The target is a MarR family winged helix-turn-helix transcriptional regulator from Nocardia. Its site is a helical surface that mixes nonpolar and polar residues.

Target sequence: MAEGIEVAADSADVTRDGLEAAIARDIRALTAVSDQISHLFAHSNNLRPNDFRALMYIATADAEGSPLTAGGLGALLGLSPAAITYLVERLIESGHIEREPDELDKRRVLLHYSGYGMTVAAGFFTPVSLRTRSAMADMPDADLRTTHRVLTAIVGALREHSAAAGSGPDGPDQGRQDQMRGGGATARRDGW

The starting design, a 64-residue minibinder: MPRRRLTEEEALERYYELYERYERGEMSLREYAESVYELLRYLPPDMDPAEFFRKFERYYLRRR

Co-folded model of the target and the binder:
């Protein structure tokens, strides 16, 4: 089979393995720079770095129609009950989030991103959005659709992995809480 | 302190000027965020700030 494929380009980047490796590096770089931006937002708002991660989880849960309780947020962040209580109180006092009793179970309290907090975040992130839109401005729509499809698949796979690891037999709250309190989810030397 | 609310177009023009100053390095990130927050207080009362920011992104890209 003659390979009329000619690829004059460097074959390491055009192989399947090479492309998958490049995408993995891109995701790690994106994660690192997103952490840096969240630190800048937290600093601009007199929030601790972990406070921004909490706001992102709350905002994402709101957007998905599944608002978080403080306990659920604590599990995502790997925080003890006392630590999540302080964090939630700090975010409410600063005006970034609000409590709402659960309509279906009034003993549960749901956390929501406040209108004020959303407004401050939107103002801060407008330059970020414009930079990313500008960086993609000359890319064909087909490339953007493919990128979205690839990223969606990867996010889904990592969420499944995270859920399975959290359900393992070794008491996941302790291990995950220690990792997150010890300096963030990417402190380990795994392949991500 | 009673002030006249801005129309949508006036608010977009003011935000454009703030963003351009920030892009040129004339404001720190903190100064920019505080100025944007102050501007939002003068939006029409029925305008959602999140929608305002999306409109600004389209407004800015049209002018480039």
């Amino acid at each position: 089979m003659a390979e009329g494929i000619e690829v004059a380009a460097d074959s390491a980047d055009v192989t399947r393995d090479g492309l998958e490796a490049a995408i993995a590096r891109d995701i790690r770089a994106l994660t690192a720079v997103s952490d840096q931006i969240s630190h800048l937002f937290a600093h601009s708002n007199n929030l601790r770095p972990n406070d921004f991660r909490a706001l992102m989880y709350i905002a994402t849960a709101d957007a998905e129609g599944s608002p978080l309780t403080a306990g659920g947020l604590g599990a995502l962040l790997g925080l003890s009950p006392a630590a999540i209580t302080y964090l939630v109180e700090r975010l409410i006092e600063s005006g970034h989030i609000e409590r709402e009793p659960d309509e279906l179970d009034k003993r549960r309290v749901l956390l929501h991103y406040s209108g004020y907090g959303m407004t401050v975040a939107a103002g801060f992130f407008t330059p970020v959005s414009l930079r990313t839109r500008s960086a993609m401005a000359d890319m064909p729509d087909a490339d953007l659709r493919t990128t979205h499809r690839v990223l969606t698949a990867i996010v889904g796979a990592l969420r499944e992995h995270s859920a399975a690891a959290g359900s393992g037999p070794d008491g996941p709250d302790q291990g995950r809480q220690d990792q997150m309190r010890g300096g963030g989810a990417t402190a380990r030397r795994d392949g991500w | 302190m009673p002030r006249r609310r801005l129309t949508e177009e006036e608010a977009l023009e003011r935000y454009y000027e703030l963003y351009e100053r920030y892009e040129r390095g004339e404001m720190s990130l903190r100064e920019y965020a505080e100025s944007v927050y102050e501007l939002l207080r003068y939006l029409p009362p029925d305008m959602d700030p999140a929608e305002f920011f999306r409109k600004f992104e389209r407004y800015y890209l049209r002018r480039r």

The site lies mainly between target residues G115 and S134. All structures and binding effects here are computed predictions, not laboratory measurements. Each trial makes one or more swaps in the working design, the best binder so far. At first that is the starting design, which has no reliable placement on the target.

Problem 1. After the Y32F swap in helix 2, does predicted binding go down?

Solution. No, it goes up instead. The binder now takes a definite position, with F32 against target G123. Glycine has no side chain, so it leaves a shallow patch that plausibly suits a ring without tyrosine's polar hydroxyl. Y32F is kept.

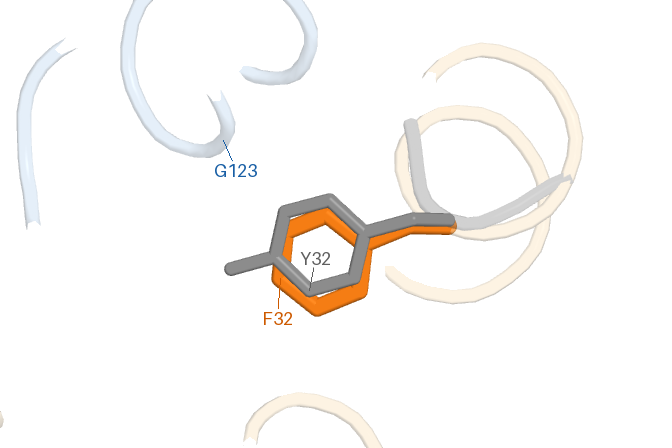
Y32F beside target G123, with the old binder laid onto the new pose, the old side chain gray, the new one orange and the target blue. Each close-up shows one of several predicted models, with close polar atoms joined by dashes; only those that persist from model to model count as bonds in the text.

Problem 2. Does R64M, at the binder's tail, make this a better binder?

Solution. No, it is predicted to be about the same. R64 hydrogen-bonds to target S134, whereas methionine finds no lasting partner. That bond probably contributes little, as is common at an exposed chain end. R64 stays.

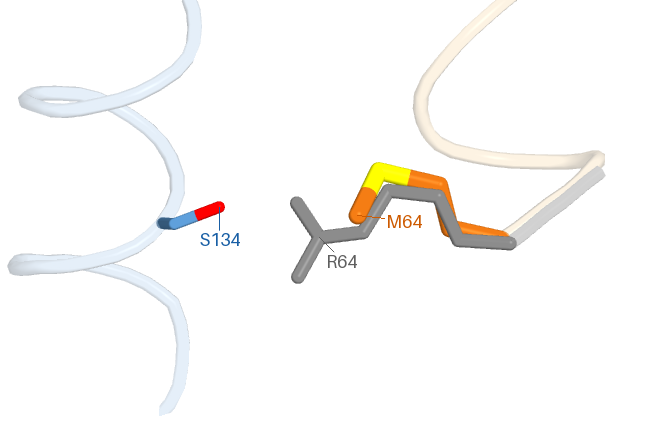
R64M near target S134.

Problem 3. With A33K and V36F in helix 2, would the binder hold the target more firmly?

Solution. No, far less firmly, by prediction. In the working design, A33 nestles against target Y116, T119 and V120 and makes a backbone hydrogen bond to that threonine, which binder V36 also touches. The variant cannot be placed reliably. Two larger side chains may crowd this close approach, though their effects cannot be separated. Neither is kept.

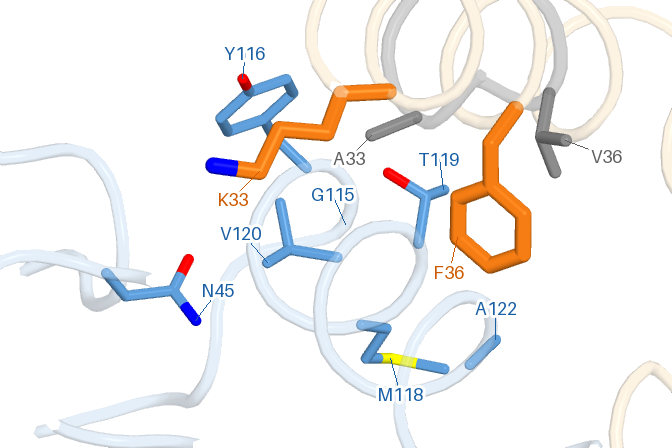
A33K and V36F laid onto the earlier pose, near target residues including Y116, T119 and V120.

Problem 4. Is the variant with Y15Q, A33M and Y60F worth synthesizing for tighter binding?

Solution. No, it is expected to bind worse. Beforehand, Y15 in helix 1 grazes target A122 and T126, A33 sits against target Y116, T119 and V120, and Y60 in helix 3 rests on target L130. Afterward, the binder's position is uncertain. Methionine may be too long for position 33, but any of the swaps could contribute. All are dropped.

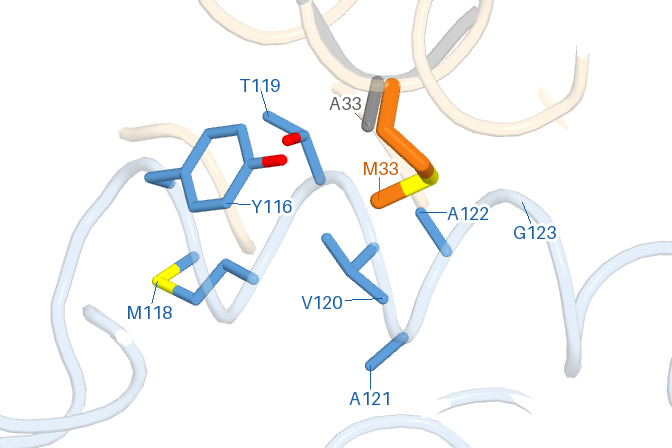
A33M laid onto the earlier pose, near target residues including Y116, T119 and V120.

Problem 5. Do S35A and R58L weaken or strengthen the binder's grip?

Solution. They strengthen the predicted grip. Position 35 in helix 2 stays clear of the target either way. In helix 3, R58 has no stable contact, while L58 just brushes target R133. Alanine may steady its helix, and removing a positive charge near the target's arginine may ease repulsion. The pair shares the credit and is carried forward.

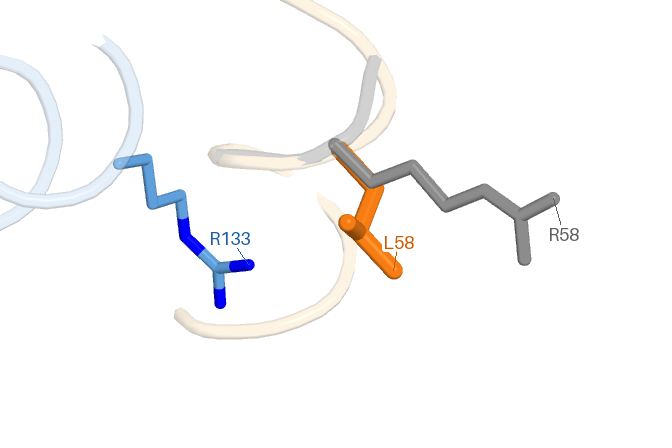
R58L beside target R133.

Problem 6. Is the variant with Y22H, A33S and E57R a stronger or weaker binder than the working design?

Solution. Much weaker, as modelled. Y22 in helix 1 normally lies on target G123 and hydrogen-bonds to its backbone. E57 in helix 3 hydrogen-bonds to target S129, leans on target L130 and forms a salt bridge with target R133. The variant has no dependable pose. Histidine may fall short of the backbone, serine adds polarity to A33's snug contact, and arginine puts like charges together. Any of these could matter, and none is kept.

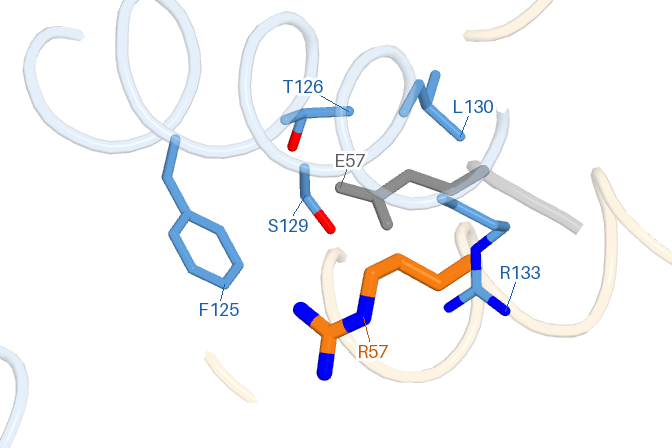
E57R with target F125, T126, S129, L130 and R133.

Problem 7. After Y19W, E57W and L61A, does predicted binding go down?

Solution. Yes, it goes down sharply. In the working design, Y19 in helix 1 covers target T126, P127 and L130, while L61 in helix 3 meets target L130 and R133. The variant's placement is unresolved. Tryptophan cannot replace E57's salt bridge, alanine offers less nonpolar surface than leucine, and W19 may fit poorly. The working design stands.

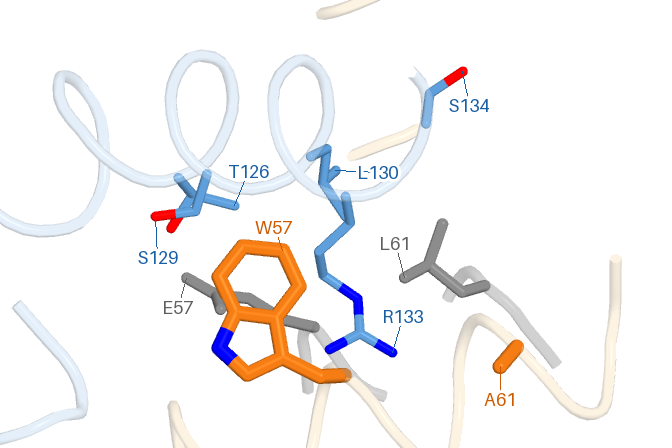
E57W and L61A with target T126, S129, L130, R133 and S134.

Problem 8. Do Y19L, P49M and F56N make this a better binder?

Solution. No, a far worse one in the prediction. Before the swaps, Y19 and helix 3's F56 both touch target T126, and P49 touches target M118. No trustworthy pose emerges afterward. Losing two aromatic rings around that threonine is a plausible cause, but no swap is tested alone. The set is discarded.

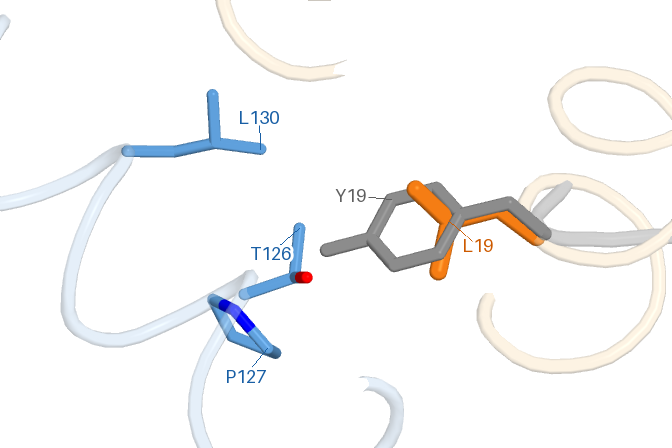
Y19L laid onto the earlier pose, with target T126, P127 and L130.

Problem 9. With V36A and M47L, would the binder hold the target more firmly?

Solution. Yes, it is predicted to hold far more firmly. A36 touches target T119 just as valine does, loop position 47 has no lasting contact either way, and binder Y19 loses touch with target L130. These contacts do not explain the gain. Alanine may let helix 2 sit more comfortably, or leucine may improve the binder's own packing. Both swaps join the working design.

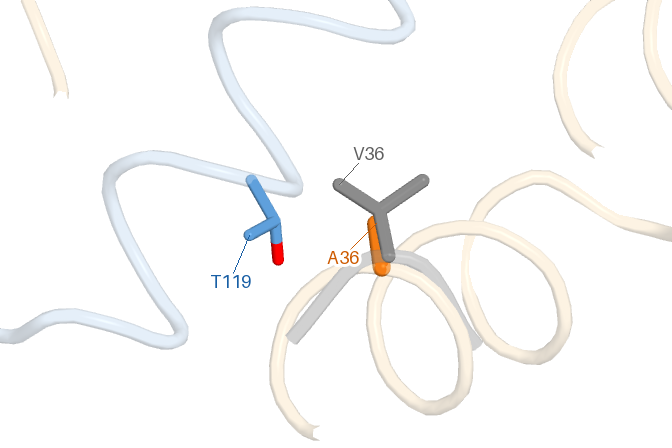
V36A beside target T119.

Problem 10. Is the variant with E23M and D48S worth synthesizing for tighter binding?

Solution. Probably not; computed binding looks unchanged. M23 in helix 1 reaches target P127, where glutamate makes no regular contact, and loop position 48 remains off the interface. Methionine suits proline's nonpolar ring, yet an added contact need not bring a gain. The pair is set aside.

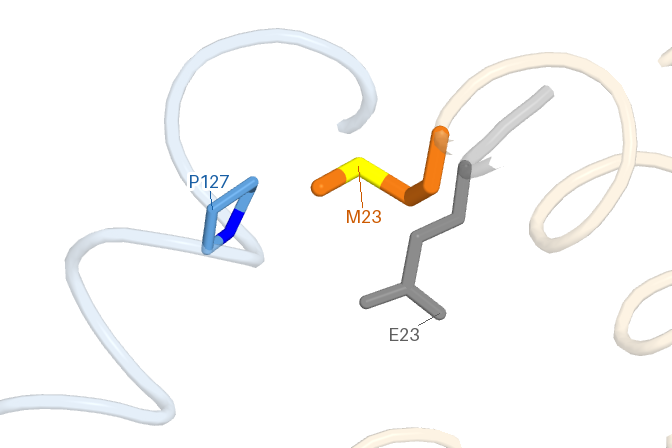
E23M beside target P127.

Problem 11. Do E57D and Y60F weaken or strengthen the binder's grip?

Solution. They greatly weaken the modelled grip. D57 retains the hydrogen bond to target S129 and the salt bridge to target R133, but no longer lies against target L130. F60 touches that leucine as tyrosine does. So small a change in contacts only partly explains the loss; glutamate's extra reach or tyrosine's hydroxyl may matter. E57 and Y60 stay.

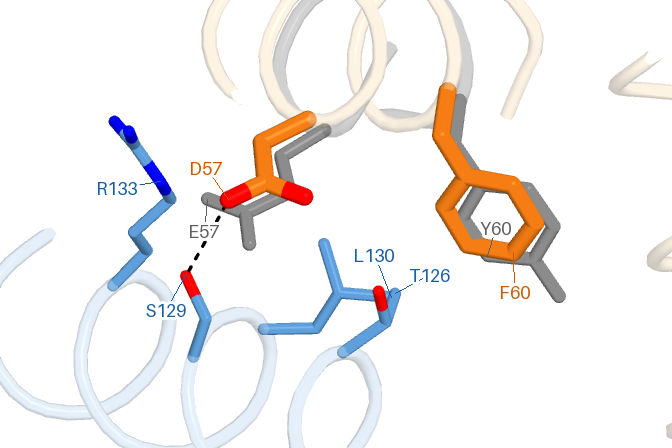
E57D and Y60F with target T126, S129, L130 and R133.

Problem 12. Is the variant with F32Q, A33M and L61W stronger or weaker than the working design?

Solution. It is predicted to be far weaker. The binder shifts: Q32 leaves target G123 and skims target P127, M33 trades alanine's usual partners for target F124, and W61 leaves target L130 to lie along target R133, S134 and A137. Binder Y22 also loses its hold on target G123, which binder F53 now touches. Added bulk at 33 and 61, with polarity at 32, may spoil the original fit. Nothing is kept.

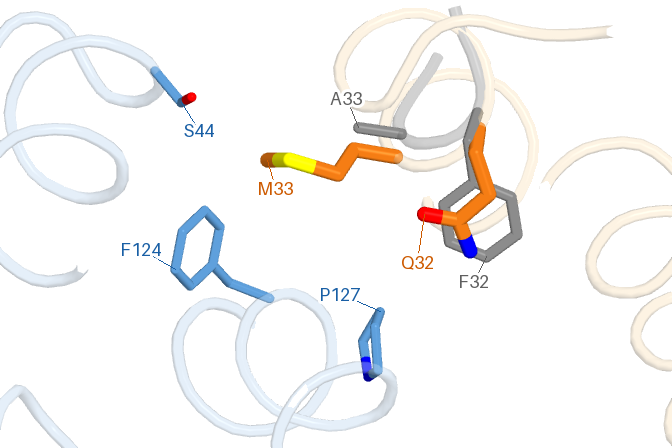
A33M and F32Q with target S44, F124 and P127, the old binder laid onto the new pose.

Problem 13. After E23M, R41K and P49M, does predicted binding go down?

Solution. No, it rises. M23 again reaches target P127, and M49 in helix 3 adds target G115 to proline's contact with target M118. Position 41 in helix 2 stays off the interface. Meanwhile, target T119 loses its hydrogen bond with binder A33 and its contacts with binder A36 and L40. Since E23M brings no gain alongside D48S, the longer reach of M49 is a tempting explanation, but it is not isolated. All three swaps are carried forward.

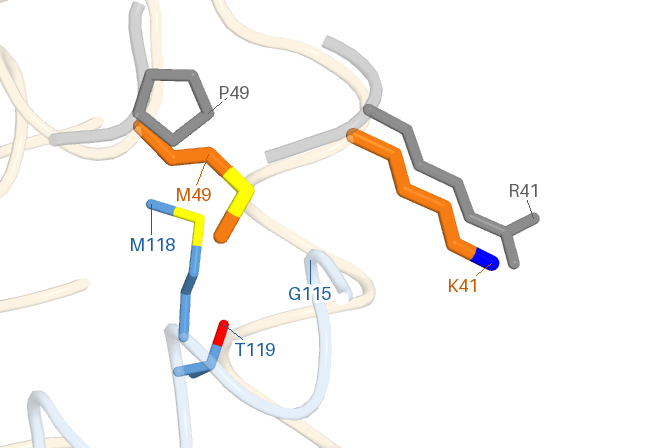
P49M and R41K with target G115, M118 and T119.

Problem 14. Do Y19V, Y37K and L58R make this a better binder?

Solution. No, a much worse one, as computed. Y37 in helix 2 spreads over target G115, Y116 and T119; in the variant's shifted pose, K37 instead touches target V120 and hydrogen-bonds to the backbone of target S44. V19 gives up target T126 and only grazes target P127 and L130. R58 loses leucine's contact with target R133, and binder Y22 comes away from target G123. The two lost rings may help hold the binder in register, though the restored charge could also hurt. All are dropped.

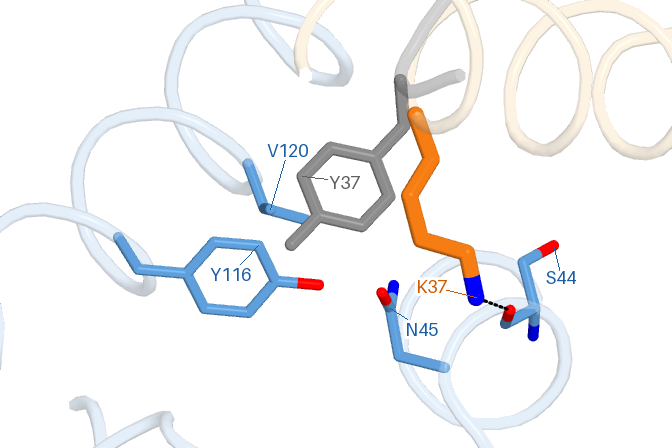
Y37K with target S44, N45, Y116 and V120, the old binder laid onto the new pose.

Problem 15. With A33V and M49Y, would the binder hold the target more firmly?

Solution. No, less firmly, according to the prediction. Both positions keep their target partners, but binder Y22 loses its hydrogen bond and packing at target G123, and binder L29 loses target V120. The bulkier side chains may prop the surfaces apart enough to break contacts elsewhere. A33 and M49 remain.

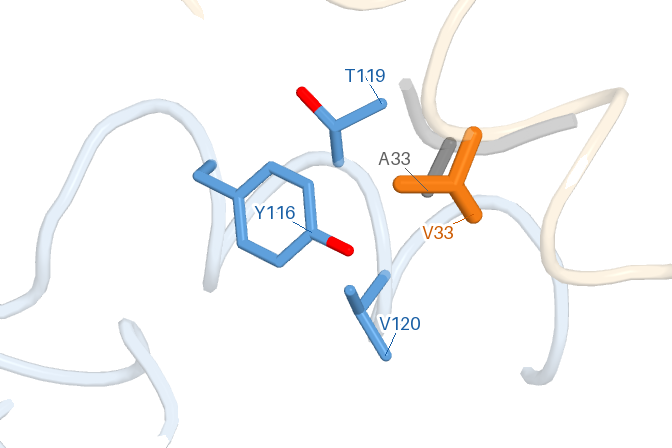
A33V with target Y116, T119 and V120.

Problem 16. Is the Y15H variant worth synthesizing for tighter binding?

Solution. No, it is expected to bind worse. Y15 lightly brushes target A122, while histidine makes no persistent contact. Binder Y19 gains target P127 and binder A33 regains its hydrogen bond to target T119, so the contacts do not readily explain the decline. Tyrosine may support the binder's own fold. Y15 stays.

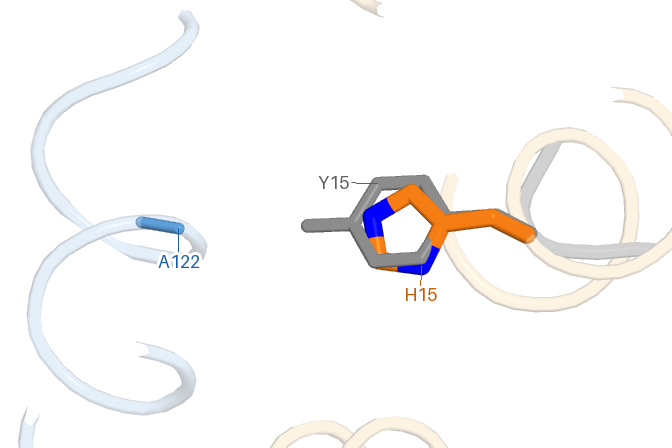
Y15H near target A122.

The best design overall comes from trial 13 and carries E23M, Y32F, S35A, V36A, R41K, M47L, P49M and R58L. It is predicted to bind far better than the start, with a confidently modelled interface.

Its sequence: MPRRRLTEEEALERYYELYERYMRGEMSLREFAEAAYELLKYLPPDLDMAEFFRKFELYYLRRR

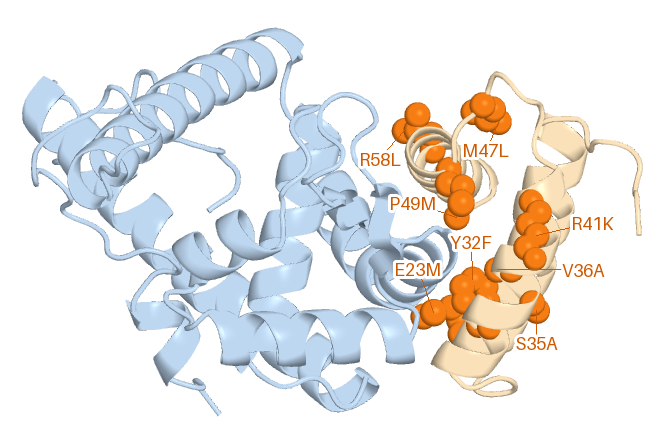
The whole final complex, with the target pale blue, the binder pale orange and the side chains that differ from the start as orange spheres.

The predictions favor a broad, mostly nonpolar binder face with a few well-placed polar groups. Target G123 takes aromatic rings: binder F32, the only gain traced to a single swap, and binder Y22, which also bonds to its backbone. Against target Y116, T119 and V120, binder position 33 appears to need a small nonpolar residue. Every variant replacing that alanine fares worse, although none changes it alone. Binder L29, E34 and Y37 surround this contact, and alanine is the favored choice at nearby position 36.

Elsewhere, the favored design sets M49 and F53 on target M118, Y19 and F56 on target T126, and M23 on target P127. Around target S129, L130 and R133, it uses a full-length glutamate at 57, flanked by L58, Y60 and L61.

The predictions argue for keeping binder Y15 and, mostly on the evidence of combined swaps, for avoiding bulk at 33 and 36, positive charge facing target R133, a shorter acid at 57, and the loss of aromatic rings at 19, 32, 37 and 56.